# Shaping a nanobody against a DUF3347 protein

How do you hold on to a surface made of loops? Methionine, proline and leucine offer greasy patches, but their shapes must be matched closely, and the exposed backbone and charged groups between them need partners of their own. That was the problem posed by this site on a DUF3347 domain-containing protein from Sphingobacterium. Nothing here was tested at the bench: the structures and all effects on binding were model predictions.

The target sequence: MTLAACNNSKPNHTHAAHTAKEDEETSAATHETKADTAGVADTASKAEVTETAANTKADAPVAKDRSLDEVYSAYFELKDALARDNGQVAQQAAKKMQAVVAKIDAAKLETATAAAWKQYQRKLAFDTEHIAGIDENGHQREHFVTLSKNMYALLKVVKPDAPVYYQHCPMYNEGKGAHWLSKQKAIDNPYLGKSMPTCGSTVETIQ

The starting nanobody: DVQLVESGGGLVQPGGSLRLSCAASESTFSKYSIAWYRQGPGEQRELVAVINSKGITAYADSVKGRFTISRDNAKNMVYLLMSNLRPEDTAVYYCNRLFRGPWGQGTQVTVSS

Modelled complex:
Amino acid sequence: MTLAACNNSKPNHTHAAHTAKEDEETSAATHETKADTAGVADTASKAEVTETAANTKADAPVAKDRSLDEVYSAYFELKDALARDNGQVAQQAAKKMQAVVAKIDAAKLETATAAAWKQYQRKLAFDTEHIAGIDENGHQREHFVTLSKNMYALLKVVKPDAPVYYQHCPMYNEGKGAHWLSKQKAIDNPYLGKSMPTCGSTVETIQ
Amino acid sequence: DVQLVESGGGLVQPGGSLRLSCAASESTFSKYSIAWYRQGPGEQRELVAVINSKGITAYADSVKGRFTISRDNAKNMVYLLMSNLRPEDTAVYYCNRLFRGPWGQGTQVTVSS
């Protein structure tokens, strides 16, 4: 029986944003302050029951854009390649993602999706281009940290059809930890790869 | 420039125990994730155990339940307690910052009857 040993203390209570501000400030300090408007309500037990009518109004269909689905699909291929230590497959997945990101025209998207895409398109393109330019896992994983943060922010606005799991490894990034997204609840760590594939935990389910 | 010295290896019988030590000369050692690796005969070096600055640990599946990594930041030491050793644990053991080089000489562990 394999044991998950990596996450034996507090799941994500360390306020990773607080201690990891050094990484966040290097990436986009001004953008981070804009994103502070995300309202997090810790009334889920009550909101789940009493908010049924309000939540049904929020189900008005956002036009489903297959081009964003292809962005998500390429991201998950990239994550899986890194989890297997396969830099060449990761490079190809990033090239696919780069092409998809470049061809999406925000003017053809529904209003809410277009706003999110305008905010994140160039950030995704930056890290994707760097990953696509090399087949060495170390440099790919460095860019994957920031790519995953921006993908998380995008997925919080443009929700996927099926659950996506926001996962965390406390070991990577000079001990500061790092996140990723997965279609599977089981941990298959893209930073530590085959050396420690089960290191990590799910810190949020996006659905 | 981190200088790491491994020690504590030796010859043991199957089922035996050893404690490996990793000594560092720098106080910044306490800020990093420190890992033990091993390289068996004809094998690639593999990650065995890691401990981060807050004491959270992770282990390769092959050693879970048998090996324990710990740290003493006041002494700039990281330890690997190996219990219930098996012949396949025979290797040169190395410590380092996670995913960093250069490598020291390591310490040989040989498990043989």

Residues are numbered sequentially along each chain, without an antibody numbering scheme.

At the start, the binder surrounded target M171 with V50, N52 and I56 from CDR2 and L98 from CDR3. Binder S33 and N52 hydrogen-bonded to the backbone of target M171 and P170, respectively. Nearby, binder L47, V50 and A58 met target M196, binder F99 lay against target Y172 and L192, and binder R97 and R100 paired with target E174. Each design was made from the best one so far, which I will call the parent.

## T57I

We begin in CDR2 with T57I, which ranked lower than the parent. The threonine had only grazed target C6, N8 and M171. Isoleucine made a backbone-to-backbone hydrogen bond with target N7, and the binder settled differently. Such a bond does not use the side chain, so the extra hydrophobic bulk seemed to have found no partner. Threonine stayed.

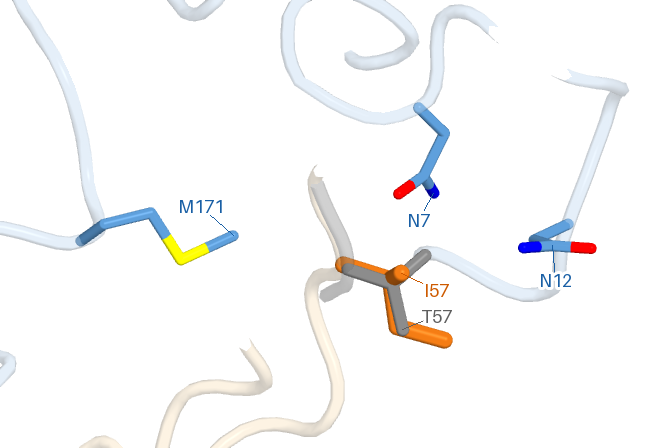
T57I near target N7, N12 and M171, with the old binder laid onto the new pose; in the close-ups, old side chains are gray, new ones orange and target residues blue. The close-ups each come from a single predicted structure, whose polar contacts are dashed; a bond that most other predictions lack is treated as absent in the text.

## F99V

F99V, in CDR3, also ranked lower. Phenylalanine had rested against target Y172 and L192, whereas valine kept no lasting contact. The binder moved, bringing its L98 against those same residues and its A58 against target A5. Valine was probably too short for this patch, and the rearrangement did not make up for it.

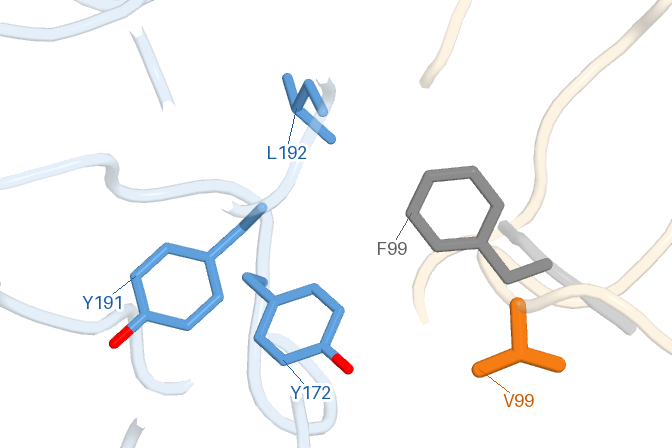
F99V beside target Y172, Y191 and L192.

## A58F and F99W

Pairing A58F in CDR2 with F99W in CDR3 sent the design far lower. In the parent, the little alanine fitted against target C6 and M196, and the phenylalanine against Y172 and L192. With both enlarged, the model could not place the binder reliably. Crowding was a plausible cause, though we cannot say at which position.

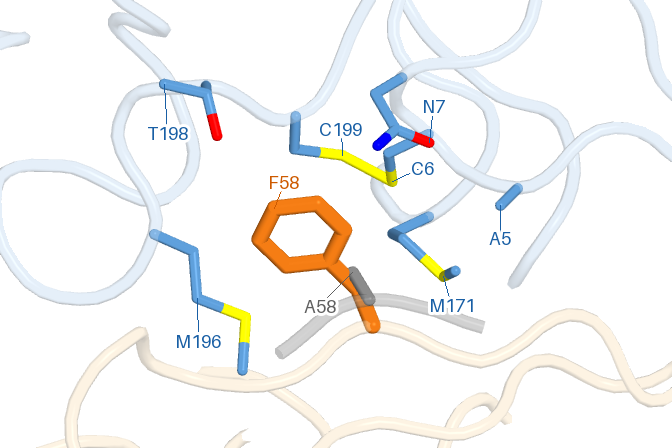
A58F among target A5, C6, N7, M171, M196, T198 and C199.

## G55L and R100K

The design with G55L in CDR2 and R100K in CDR3 ranked higher. Glycine had made no persistent contact, but leucine formed a hydrogen bond to target S9 through its backbone, and neighboring binder I56 picked up target N8. Lysine preserved arginine's salt bridge with target E174, as one might expect of another long, positive side chain. The new contacts were in CDR2, but neither mutation was tested alone, so the credit belonged to the pair. Both entered the parent.

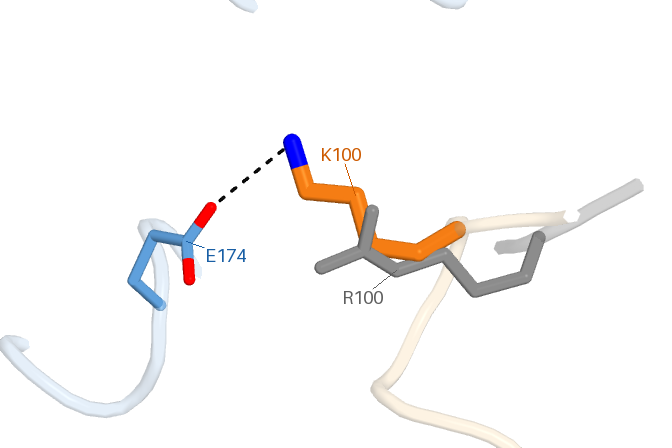
R100K beside target E174.

## K54E

Reversing a CDR2 charge with K54E left the ranking about the same. Neither lysine nor glutamate engaged the target consistently, which suggested that charge mattered little at a position without a partner. The parent kept its lysine.

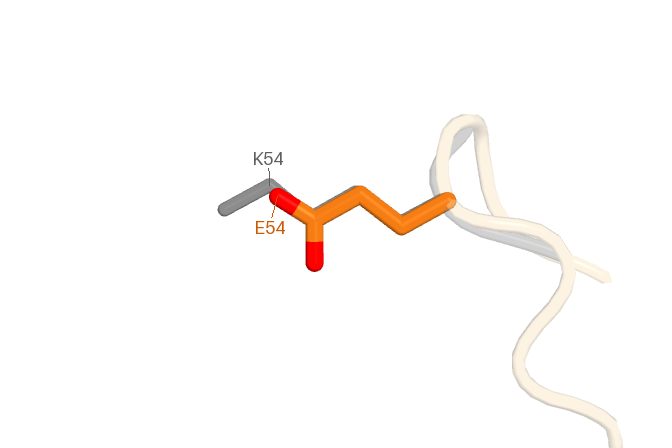
K54E, with the old binder laid onto the new pose and no target residue close enough to draw.

## V50L and N52M

Two CDR2 mutations, V50L and N52M, together ranked far lower. Valine had touched both target M171 and M196, while asparagine had leaned on M171 and hydrogen-bonded to the backbone of P170. The variant yielded no trustworthy binding arrangement. Why might extra grease fail beside methionines? Leucine may have overfilled the space, and methionine could not reproduce the hydrogen bonding of an amide. Either could have been responsible.

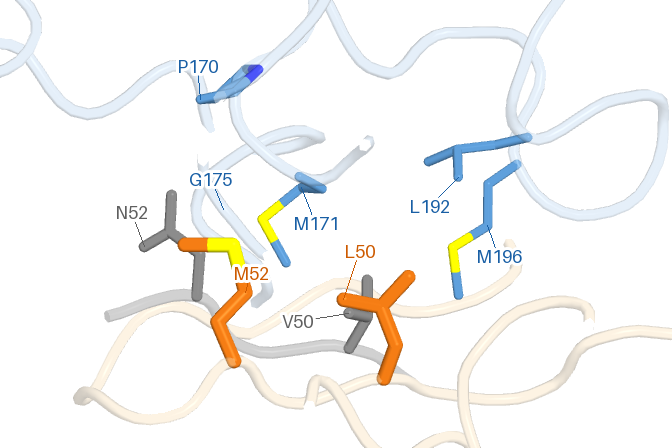
N52M and V50L near target P170, M171, G175, L192 and M196.

## S33R and L55G

S33R in CDR1, combined with the reversion L55G in CDR2, ranked far lower as well. The parent's serine had bonded to the backbone of target M171, and its L55 backbone to target S9. Again, no dependable complex emerged. Because glycine had been tolerated in the starting binder, suspicion fell on the long, charged arginine in close quarters, although this design did not isolate it.

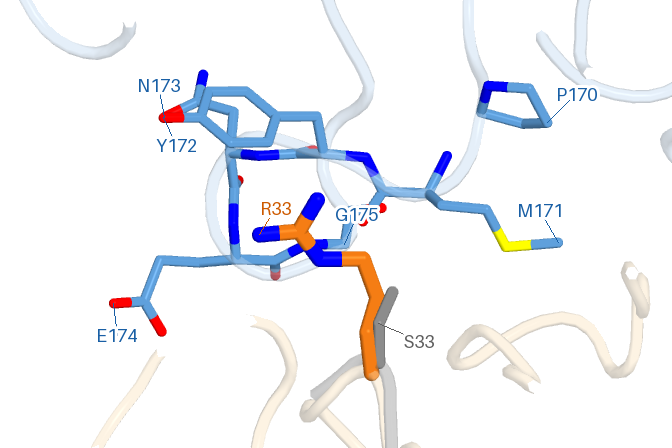
S33R near target P170, M171, Y172, N173, E174 and G175, with the variant laid onto the earlier design's pose.

## S33A

On its own, S33A ranked lower. Removing the hydroxyl removed the hydrogen bond to the backbone of target M171, and alanine only brushed M171, E174 and G175. Elsewhere, binder I56 lost target N8, and binder A58 lost a contact the parent made with target C199. Alanine apparently gave up a polar interaction while offering little in return, so serine remained.

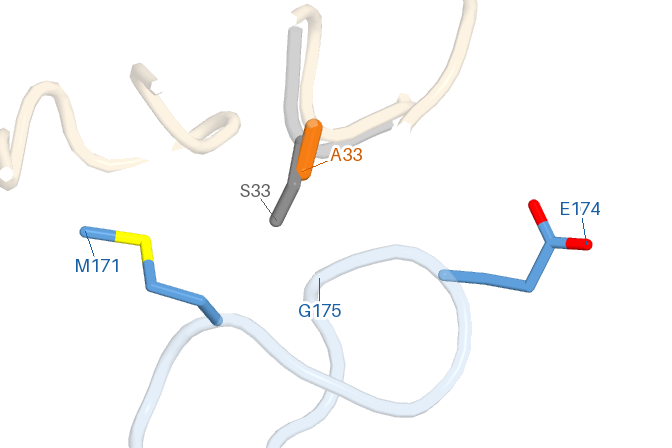
S33A beside target M171, E174 and G175.

## S53Y and F99L

With S53Y in CDR2 and F99L in CDR3, the design fell far lower. Yet tyrosine pressed against target G175, which serine had scarcely reached, and leucine still met target Y172 and L192. Binder A58 did lose target C199. Perhaps leucine fitted less well than a flat ring, or tyrosine strained its loop, but the contacts did not account for so large a drop.

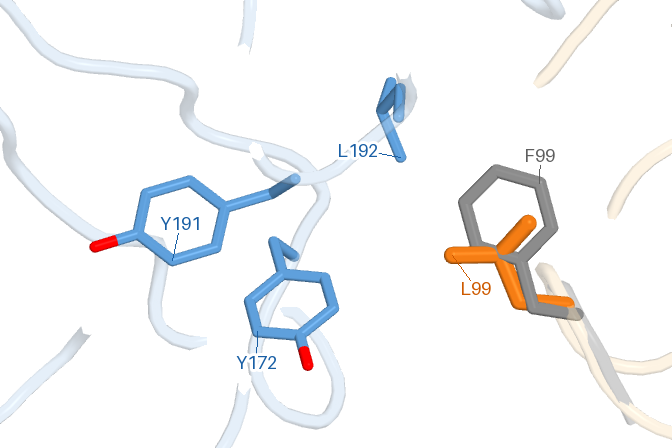
F99L beside target Y172, Y191 and L192, with the old binder laid onto the new pose.

## I51N

A single CDR2 mutation, I51N, was enough to rank far lower. Isoleucine had only skimmed target M171, and asparagine made no stable contact. The binder changed position, and its A58 came away from target C199. This isoleucine typically points into a nanobody's core, so a polar replacement may have unsettled the support for CDR2.

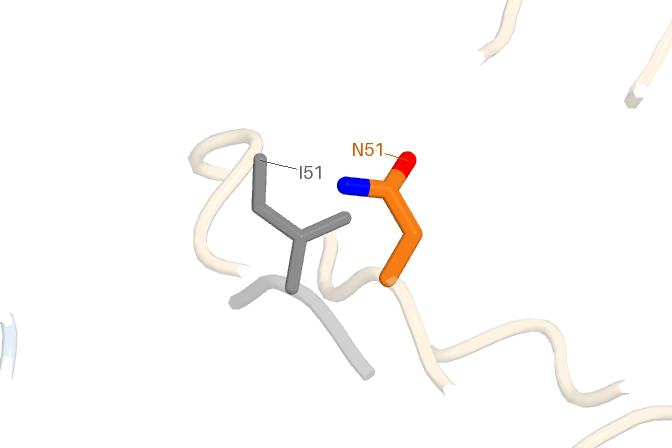
I51N, with no target residue close enough to draw.

## F29L and S33V

F29L and S33V, both in CDR1, ranked higher and were carried forward. Position 29 stayed clear of the target before and after. Valine gave up serine's hydrogen bond and only lightly touched target M171, E174 and G175, while the binder repositioned and its I56 lost target N8.

So that hydrogen bond was dispensable, at least in this combination. Valine may have filled the space better than alanine had, or L29 may have adjusted the loop from behind. The contacts left the gain unexplained.

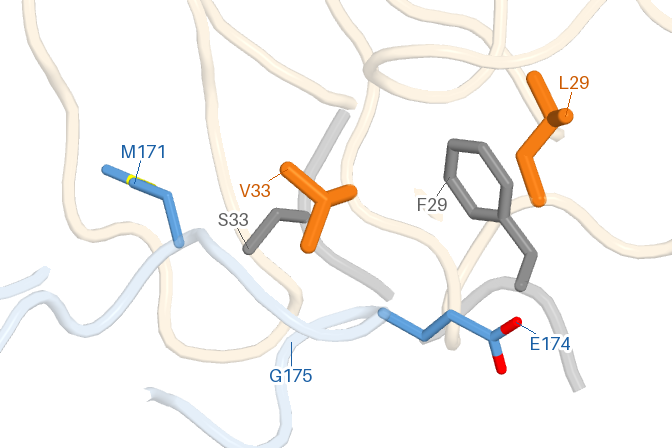
S33V and F29L, with target M171, E174 and G175.

## V50F and F99Y

Next came V50F in CDR2 with F99Y in CDR3, and the result ranked far lower. The parent had set valine against target M171 and M196, and phenylalanine against Y172 and L192. The model found no convincing placement for the variant. A ring at position 50 was much the larger change and might have crowded the methionines, but the added hydroxyl at 99 could have contributed.

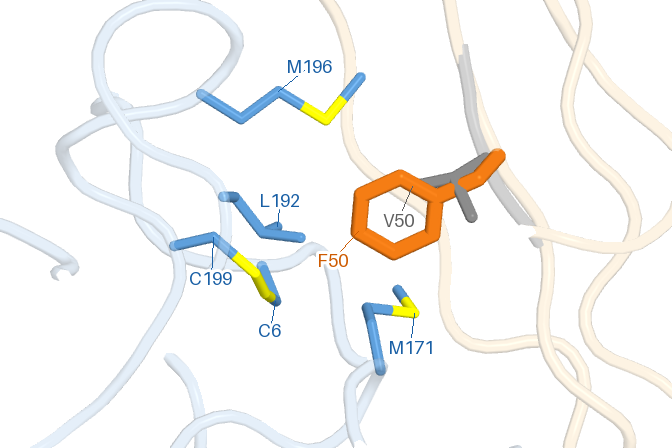
V50F among target C6, M171, L192, M196 and C199, with the variant laid onto the earlier design's pose.

## I56S and A58K

The CDR2 pair I56S and A58K likewise ranked far lower. Isoleucine had covered target P170 and M171, which serine hardly reached. Alanine had nestled against target C6, M196 and C199; lysine kept C199 and met M171 instead of the others, as the binder shifted. The likely cost was lost hydrophobic cover, a charge placed among sulfur-containing side chains, or both.

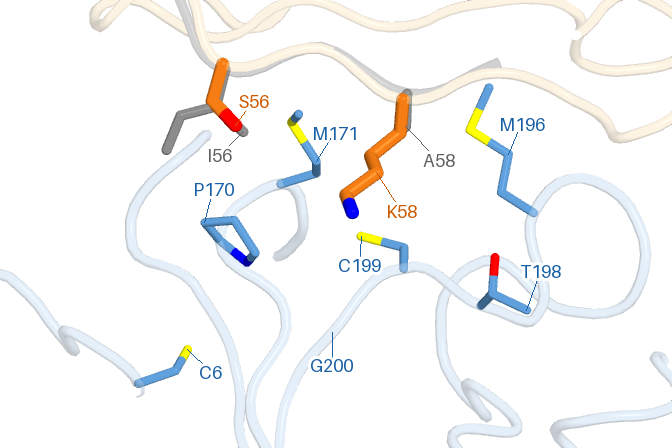
A58K and I56S near target C6, P170, M171, M196, T198, C199 and G200.

## T57Y

Back at position 57 in CDR2, T57Y ranked higher. Threonine had made only glancing contact with target C6, N7 and M171. Tyrosine lay along target L3, A4 and A5, and its backbone hydrogen-bonded to the backbone of A4 and C6. The broad ring plausibly gave this nonpolar stretch near the target's N-terminus a surface to rest on, helping the backbones pair. This gain came from one mutation, and it joined the parent.

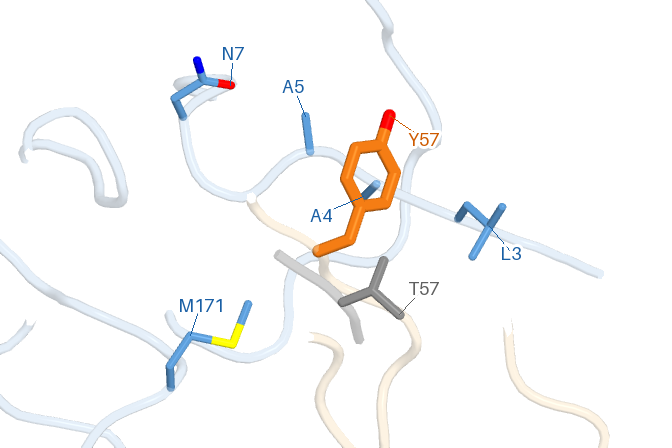
T57Y beside target L3, A4, A5, N7 and M171.

## V50S and Y57D

Making CDR2 more polar with V50S and Y57D gave a design that ranked far lower. Serine retained only faint contact with target M171 and M196. Aspartate gave up tyrosine's contacts with target L3 through C6, and instead touched and hydrogen-bonded to N7. As the binder moved, its A58 lost target C199 and its K100 no longer lay snugly against target E174. The new polar contacts seemed poor compensation for the nonpolar surface lost.

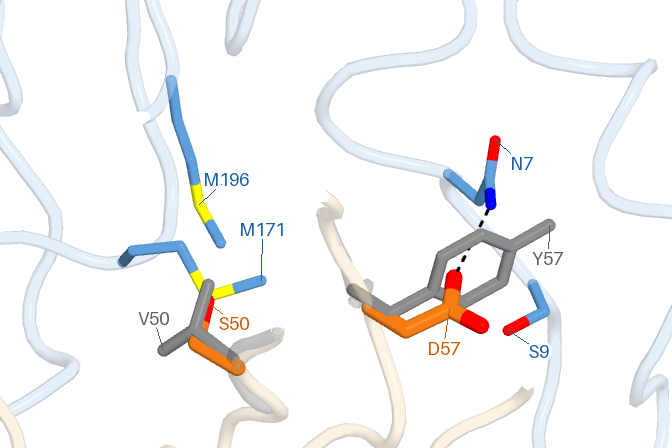
Y57D and V50S near target N7, S9, M171 and M196, with the old binder laid onto the new pose.

## Y57W and F99Y

Y57W in CDR2 with F99Y in CDR3 kept both positions aromatic, and ranked lower. Tryptophan traded the stretch from target L3 to C6 for contact and backbone pairing with N7, and the binder sat differently. Y99 retained target Y172 and L192 and added a hydrogen bond to the backbone of Y191. Notice that isoleucine, aspartate and tryptophan at 57 all paired with N7 in lower-ranked designs. That pattern suggested a less favorable alignment, although F99Y could have shared the blame here.

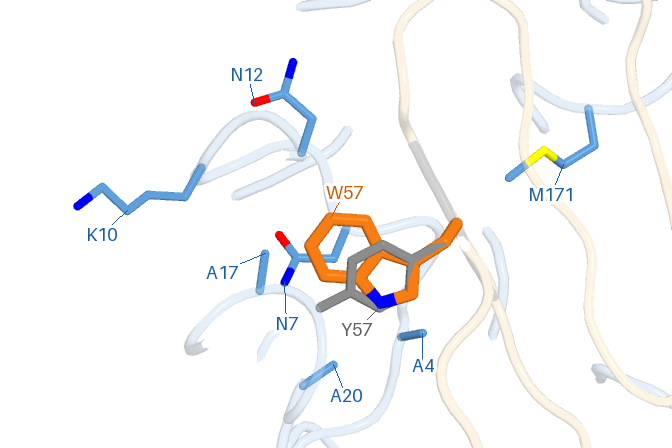
Y57W near target A4, N7, K10, N12, A17, A20 and M171, with the old binder laid onto the new pose.

## What this target asks of a binder

The best design overall carried F29L, S33V, G55L, T57Y and R100K. It ranked far higher than the start, with a confidently predicted interface.

Its sequence: DVQLVESGGGLVQPGGSLRLSCAASESTLSKYVIAWYRQGPGEQRELVAVINSKLIYAYADSVKGRFTISRDNAKNMVYLLMSNLRPEDTAVYYCNRLFKGPWGQGTQVTVSS

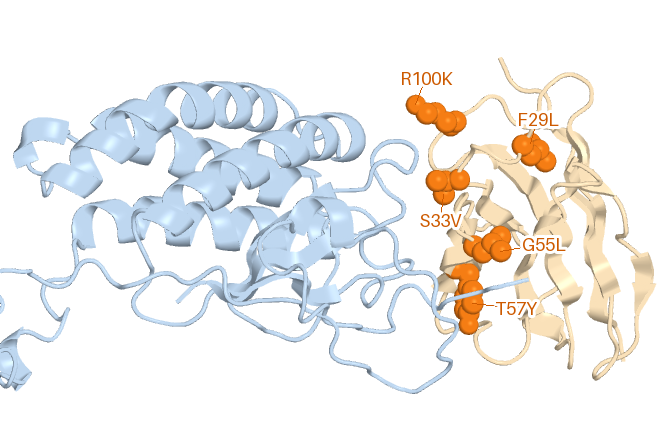
The final complex, with the target pale blue, the binder pale orange and side chains that differ from the start shown as orange spheres.

The predictions favored a close, largely hydrophobic fit around target M171, supplied by binder V33, V50, I56 and L98, with N52 hydrogen-bonding to the backbone of target P170. Beside it, framework L47 covered target S195 and M196, and a small A58 fitted against target M196 and C199.

They also favored gripping the target's N-terminal stretch with binder L55 and Y57. Leucine ended up against target T2 and L3, tyrosine lay along L3 to A5, and both paired with the target through their backbones. In CDR3, the preferred choices were phenylalanine at 99 for target Y172 and L192, and a positive side chain at 100 for target E174.

The things to avoid, by these predictions, were a polar residue at binder position 51 and a short one at 99. With less certainty, since the mutations came in pairs, they also argued against arginine at 33, added bulk at 50 or 58, replacing N52, and small polar residues at 50, 56 or 57.